# Designing a minibinder for a Brix domain

How can a small protein hold on to a surface that mixes positive charge with oily side chains? Charges need partners or water, while nonpolar groups favor burial. That is the problem facing a 63-residue minibinder at this site on a Brix domain-containing protein from the TACK group of archaea. All structures and outcomes here come from computation and remain unverified by experiment.

Target: MTILITTSRRTNQRTRRLAKELSWVIPFSIKINRGHMSLDDLRRLMYVKGFSKLIIITSRRGNPCTINFLYPSLKKFEYFLTLEIVGLKLQVDSKTHTILNEIQLRYIGGDKRIFEKLKTFIGEYLYDPLRKNGIKGYLSIREGEGHTILQFEDMDGEPIYPLLKVVLMRNELWC

Starting binder: DLYSKYTNEQMQILDDVQDEAFDAGASKEEIKERMREVLEEMGLEDIYEEYVEVFIDDDDEED

In silico complex, binder last:
């Protein structure tokens, strides 16, 4: 089960970087540049290349805005989960470069609905032995002040970025 | 049928090279020239025009 990660057609360096860093920390995921591809073009690319799930990161005023989790169907994408990004820290911000080839999702706090949907979409446990230079870690769902925190961690509990502060949205339109 | 003409491994290489060029501040024309070189190295020079039209040339100003 391979996840494609990309951006909206209007994008920027920071949003592309978030997509790239997510691809490093989610096993079985690959980031591509969106270019001019329509959603129909993306669906066709996914069929040809064997992707079953899509993550699209939108931007607003030069910053990542929403992260959208989608399933392809015969005629369109079905929106499964949409999160507003209200805070972000990237590997580039902390001058780190980490790849995870094995993750365990775990719920510590925050919006339980977000945890349950992420578990369904990504999987509770992922291990890609073919991903080179990866280490084992967690994706921990934690309570924040007015938001939920998506925090990757190594086995020692040290933070691995990206870190996302998010709020659950209804399946809303692009920002 | 552009997407069937290159592998997932080739796709990742093309995207990584493009991202590096973006991050280094390369112009659109510099990126296109670099992509031509990479495609030629892959034996895929025949898809250059279509690839550039889809991924690099910016004729989509707003969605």

Each variant is made from, and compared with, the best design so far. Residues belong to the binder unless marked as the target's.

1. How does Asp23→Tyr + Glu53→Leu rate for binding? Asp23, in helix 1, hydrogen-bonds to target Gln13; Glu53, in helix 3, grazes target His36. Result: Harmful, most likely. Tyr23 rests against target Gln13 and bonds to the backbone there and at Arg17, while Leu53 stays peripheral. Removing two acids may suit this basic surface poorly.

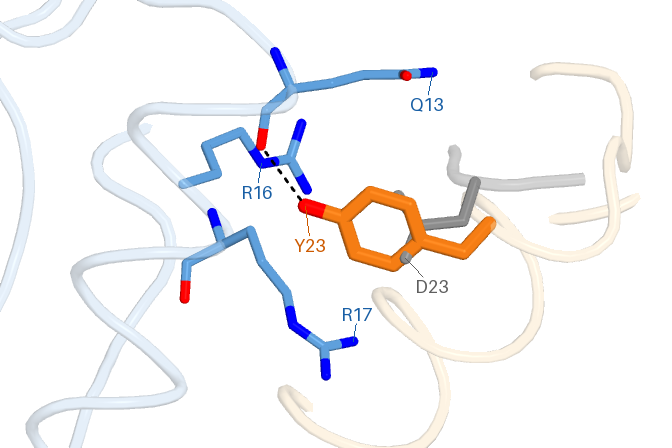
Asp23→Tyr near target Gln13, Arg16 and Arg17, with the old side chain gray, the new one orange and target residues blue. Dashes in these pictures mark polar contacts in a single prediction; only those that persist from model to model count as bonds in the text.

2. Is Tyr3→Phe + Gln12→Val predicted to strengthen or weaken binding? Tyr3, in the opening loop, lies against target Met37, Arg44, Leu45 and Val48; Gln12, in helix 1, meets target Ile30. Result: Predicted to strengthen it, and both mutations are carried forward. The contacts persist, so shedding polar groups beside nonpolar partners is a plausible reason, though neither mutation is tested alone.

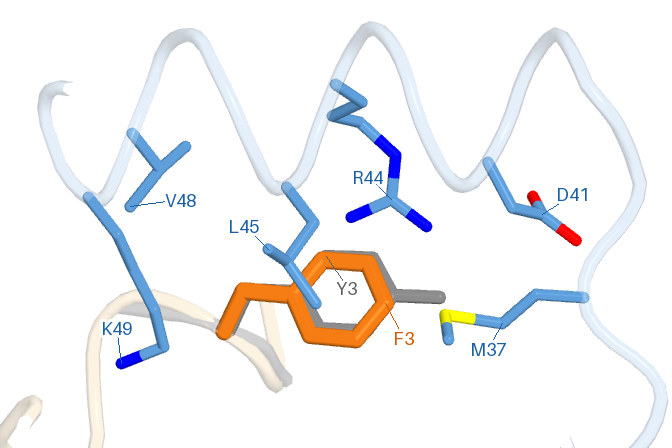
Tyr3→Phe among target Met37, Arg44, Leu45 and Val48.

3. Does Ser4→Ile + Asp59→Glu help or harm binding? Both sit in loops, Ser4 brushing target Val48 and Asp59 lacking a regular partner. Result: It is predicted to harm greatly. The binder shifts position, Ile4 makes no lasting contact and Glu59 skims target Arg10. These small contact changes do not explain the loss.

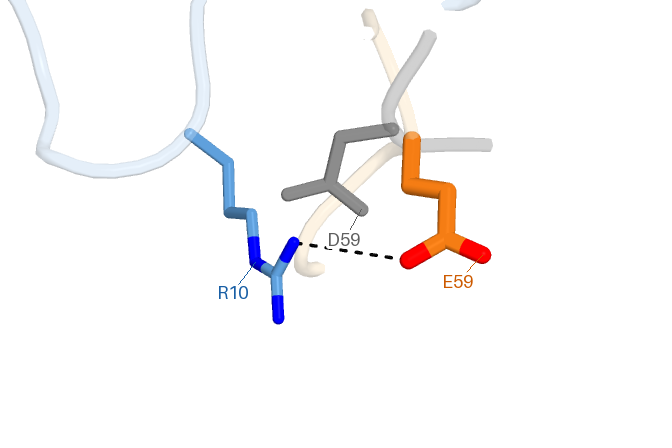
Asp59→Glu near target Arg10, with the old binder laid onto the new pose.

4. How does Glu53→Gln + Glu62→Ser rate? Glu53 grazes target His36, and Glu62, in the tail, grazes target Arg9. Result: Neutral, most likely. Gln53 stays marginal and Ser62 loses touch. Asp15 gains a salt bridge to target Lys20, perhaps offsetting one that Asp23 loses to target Arg16.

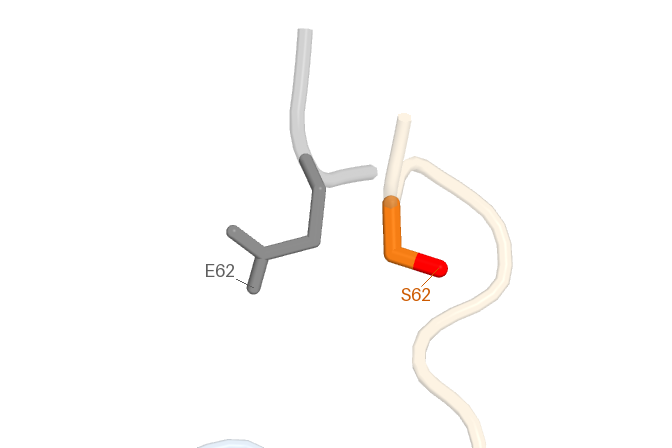
Glu62→Ser, with the old binder laid onto the new pose and no target residue close enough to draw.

5. Should Asp15→Ile + Asp23→Asn strengthen or weaken binding? In helix 1, Asp15 touches target Ile32 and bonds to the backbone of target Asn33, while Asp23 pairs with target Arg16. Result: Predicted to weaken it sharply. The model cannot place the binder reliably. Losing a hydrogen-bonding side chain and a charge pair together may be too much.

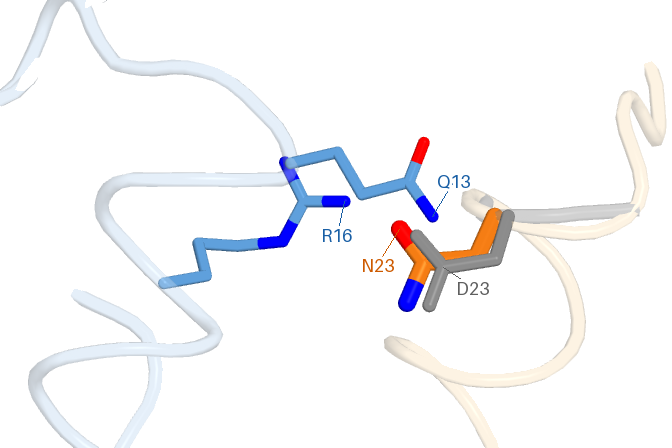
Asp23→Asn near target Gln13 and Arg16, with the variant laid onto the earlier pose.

6. Does Phe3→Val + Asp15→Leu help or harm? Phe3 covers the target patch around Met37 and Leu45; Asp15 adjoins target Ile32 and Asn33. Result: It harms badly, by prediction. No dependable binding arrangement emerges. Valine may be too short for the patch, or leucine too bulky at position 15.

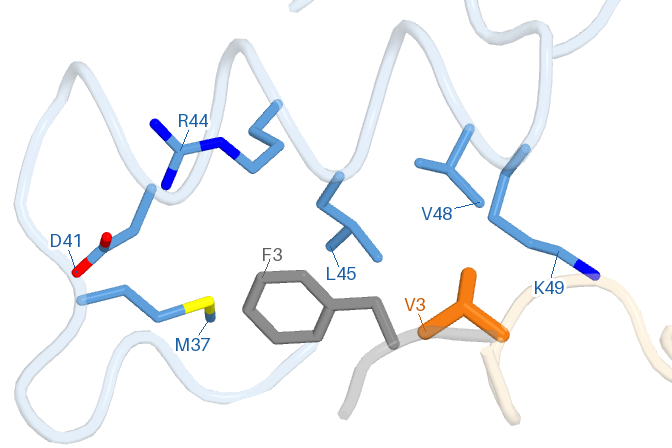
Phe3→Val among target Met37, Arg44, Leu45 and Val48.

7. How does Ser4→Met + Val54→His rate? Ser4 brushes target Val48. Val54, in helix 3, touches target Met37 and shares a backbone hydrogen bond with target His36. Result: Probably harmful. Met4 leans on target Val48, and His54 keeps the bond but leaves target Met37. That lost nonpolar contact may contribute.

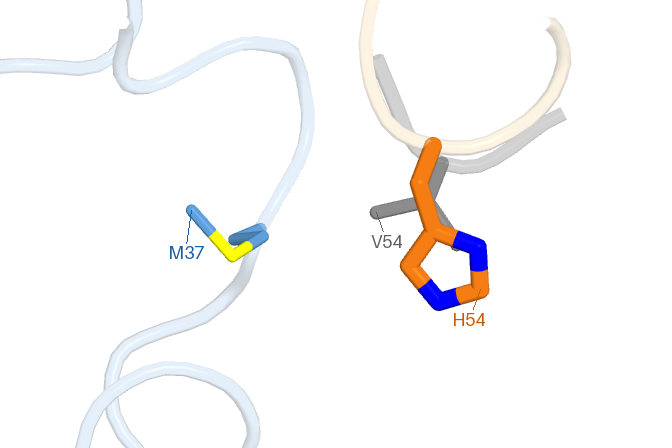
Val54→His beside target Met37.

8. Would Phe3→Ile + Asp58→Leu strengthen or weaken binding? Phe3 spans target Met37, Arg44, Leu45 and Val48; Asp58, in the tail, skims target His36. Result: Predicted to weaken it greatly. Ile3 no longer reaches target Met37 or Arg44, although Leu58 settles against target Gly35 and His36. The ring's reach is probably missed.

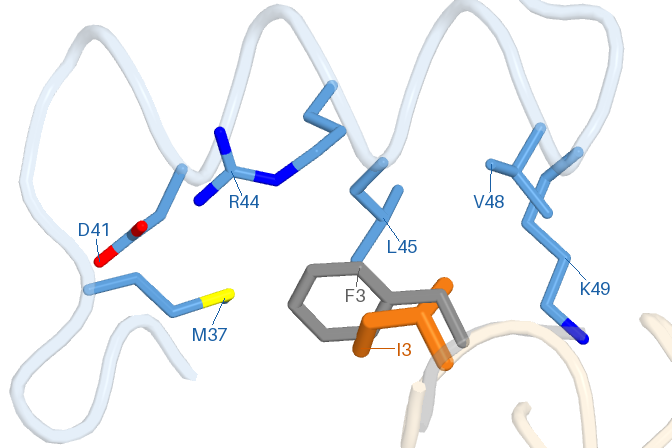
Phe3→Ile among target Met37, Arg44, Leu45 and Val48.

9. Does Asp15→Gly + Asp59→Asn help or harm? Asp15 contacts target Ile32 and Asn33, while Asp59 has no regular partner. Result: Neither, really, in the model. Gly15 bonds to target Asn33 through its backbone, and Asn59 stays free. Position 15 apparently can do without its charge.

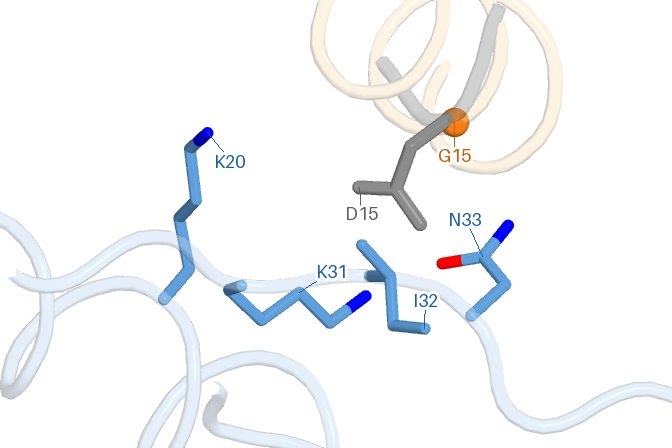
Asp15→Gly near target Lys31, Ile32 and Asn33.

10. How does Thr7→Gln + Val54→Thr rate? Thr7, just before helix 1, grazes target Lys49; Val54 meets target His36 and Met37. Result: Very harmful, most likely. The contacts survive and offer no explanation. Thr7 might stabilize the start of its helix, or position 54 might disfavor polar groups.

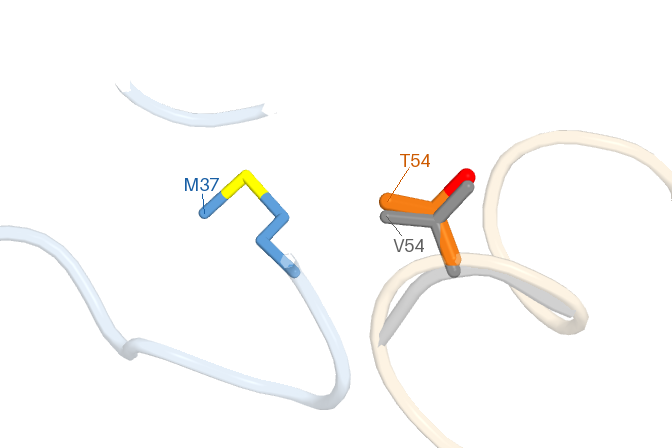
Val54→Thr beside target Met37.

11. Is Thr7→Leu + Phe55→Met expected to strengthen or weaken binding? Thr7 is at the edge of target Lys49, and Phe55, in helix 3, presses against target Met37. Result: Predicted to weaken it severely. The binder's placement becomes uncertain. Losing either the rigid ring or a possible helix cap could be responsible.

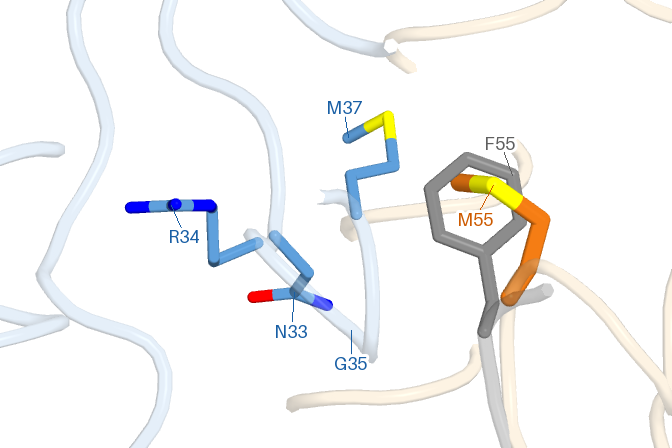
Phe55→Met near target Asn33, Arg34 and Met37, with the variant laid onto the earlier pose.

12. Does Phe22→Trp + Glu62→Arg help or harm? Phe22, in helix 1, lies against target Arg16; Glu62 brushes target Arg9. Result: Neither, by prediction. Trp22 keeps the contact, and Arg62 finds no stable partner. Either ring seems an adequate surface for arginine.

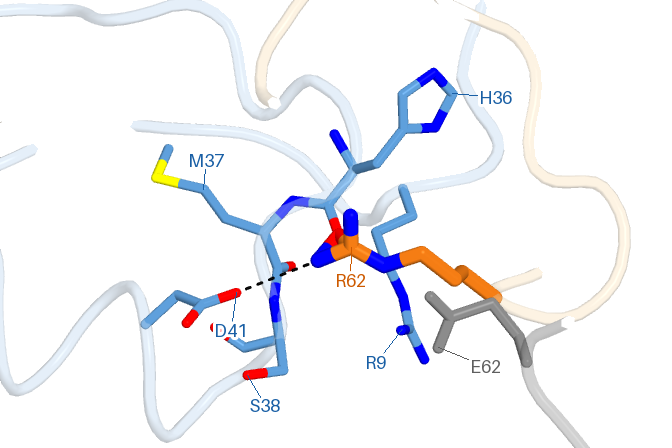
Glu62→Arg with target Arg9, His36 and Asp41, the old binder laid onto the new pose.

13. How does Asn8→Val + Asp15→Ser rate? Asn8, in helix 1, bonds to the backbone of target Lys49; Asp15 contacts target Ile32 and Asn33. Result: Beneficial, most likely, and both mutations join the best design so far. Val8 nestles against target Ile30, Lys49 and Phe51. Ser15 keeps the old contacts and adds a bond from its own backbone to target Asn33. Nonpolar burial and a closer fit may each contribute.

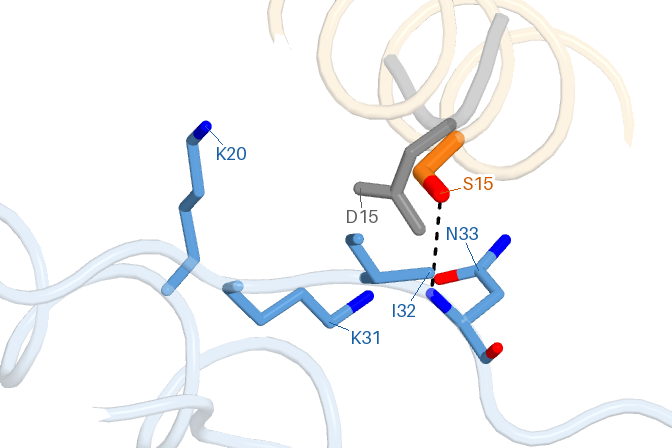
Asp15→Ser near target Lys31, Ile32 and Asn33.

14. Should Tyr48→Leu + Glu49→Asp strengthen or weaken binding? Both helix 3 residues lie outside the interface. Result: Neither; predicted binding stays about the same. Their replacements also stay clear of the target, which probably explains the indifference.

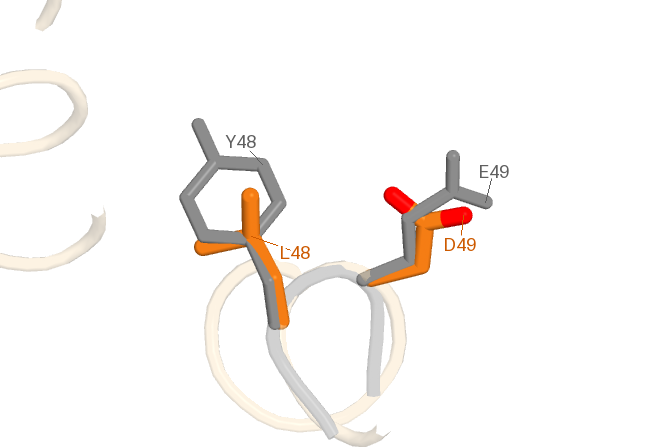
Tyr48→Leu and Glu49→Asp, with no target residue close enough to draw.

15. Does Ile56→Val + Asp58→Tyr help or harm? Ile56, in helix 3, and Asp58 both skim target His36. Result: Neither, the model suggests. Val56 loses touch, and Tyr58 covers target Gly35 and His36. Asp63 gains a salt bridge to target Arg10, but Asp57 loses its backbone bond to target His36, so the changes may cancel.

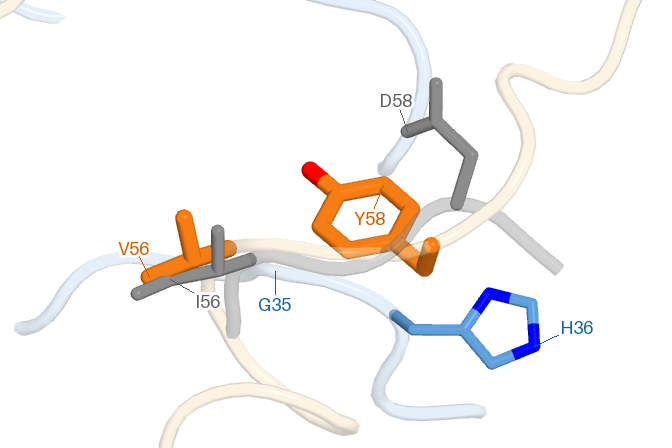
Asp58→Tyr and Ile56→Val near target Gly35 and His36.

16. How does Tyr6→Met + Asp58→Tyr rate? Tyr6, in the opening loop, bonds through its backbone to target Lys49; Asp58 grazes target His36. Result: Probably neutral. Met6 preserves the bond, which seems not to need a ring. Tyr58 again gains contact while Asp57 loses its bond.

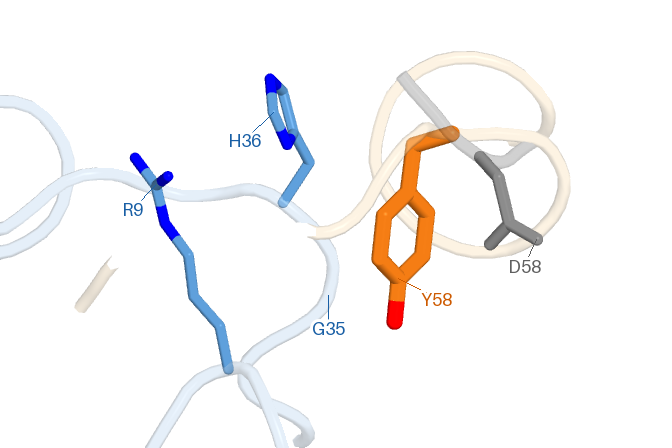
Asp58→Tyr near target Arg9, Gly35 and His36.

17. Would Val8→Thr + Asp58→Leu strengthen or weaken binding? Val8 sits against target Ile30, Lys49 and Phe51; Asp58 brushes target His36. Result: Neither; little change is predicted. Thr8 touches its partners more lightly, and Leu58 rests on target His36. Tight contact at position 8 may be optional, and tolerance of Leu58 points toward Ile3 as the problem in variant 8.

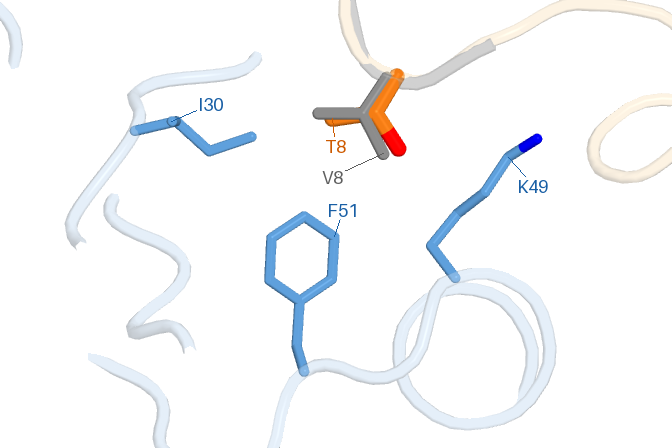
Val8→Thr near target Ile30, Lys49 and Phe51.

18. Does Asp1→Glu + Asp58→Asn help or harm? Asp1, at the chain's tip, forms a salt bridge with target Arg44; Asp58 skims target His36. Result: Neither, really, as modelled. Glu1 retains the bridge, and Asn58 leans on target His36. A flexible end can presumably accommodate either acid.

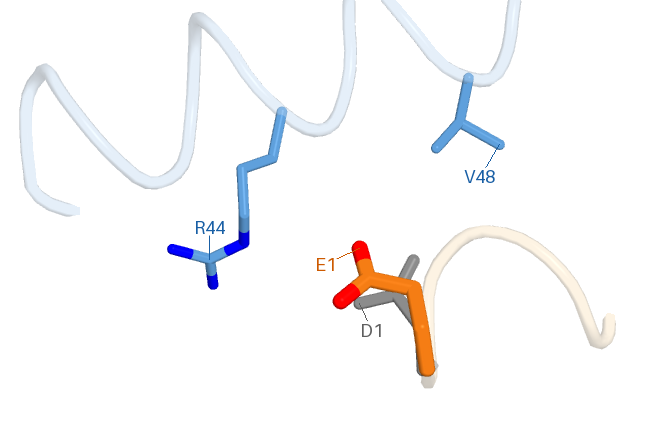
Asp1→Glu near target Arg44 and Val48.

19. How does Asp19→Trp + Asp23→Thr rate? Both helix 1 acids pair with target Arg16, and Asp19 also engages target Lys31 and Asn33. Result: Very harmful, most likely. The model finds no convincing placement. Stripping both charges while adding a bulky ring probably dismantles this polar network.

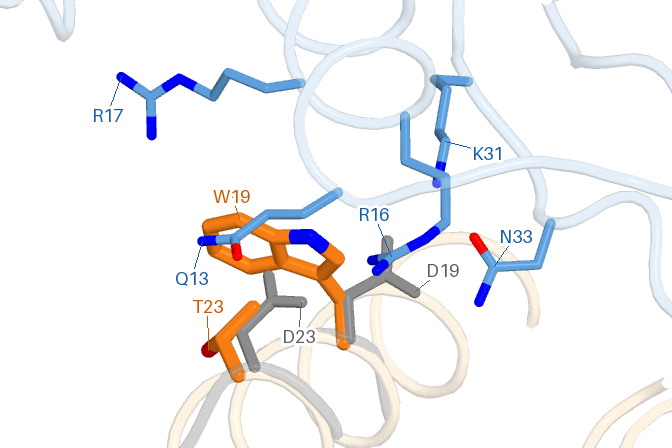
Asp19→Trp and Asp23→Thr near target Arg16, Lys31 and Asn33, with the variant laid onto the earlier pose.

The best design overall is variant 13, carrying Tyr3→Phe + Asn8→Val + Gln12→Val + Asp15→Ser. Its interface is modelled with confidence, and its predicted binding is far better than the starting binder's.

Final binder: DLFSKYTVEQMVILSDVQDEAFDAGASKEEIKERMREVLEEMGLEDIYEEYVEVFIDDDDEED

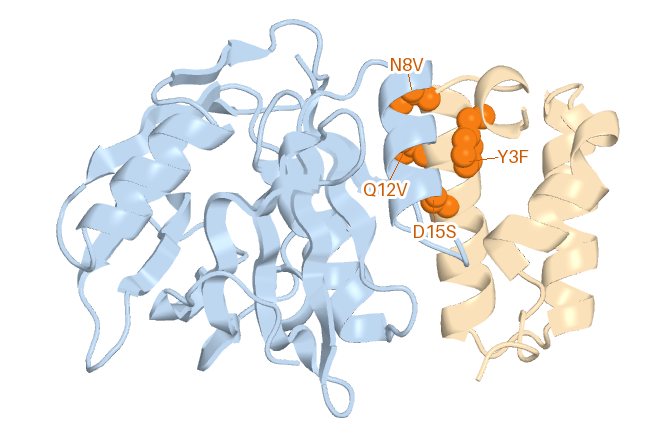
The final complex, with the target pale blue, the binder pale orange and side chains changed from the start as orange spheres.

What does this target want? The predictions favor nonpolar side chains on its oily patches: a phenylalanine ring at position 3 reaching target Met37 and Leu45, and compact residues at 8 and 12 beside target Ile30, with Met11 against target Ile32. They favor a small residue at 15 near target Asn33, acids at 19 and 23 facing target Arg16, and an aromatic at 22. Val54 and Phe55 hold the binder along the target's His36–Met37 loop.

Because mutations came in pairs, individual blame is uncertain. Still, the predictions discourage smaller aliphatic residues at 3, bulky nonpolar ones at 4 or 15, polar ones at 54, and replacing Thr7, Asp19, Asp23 or Phe55. Extra contact at position 58 brings no predicted gain.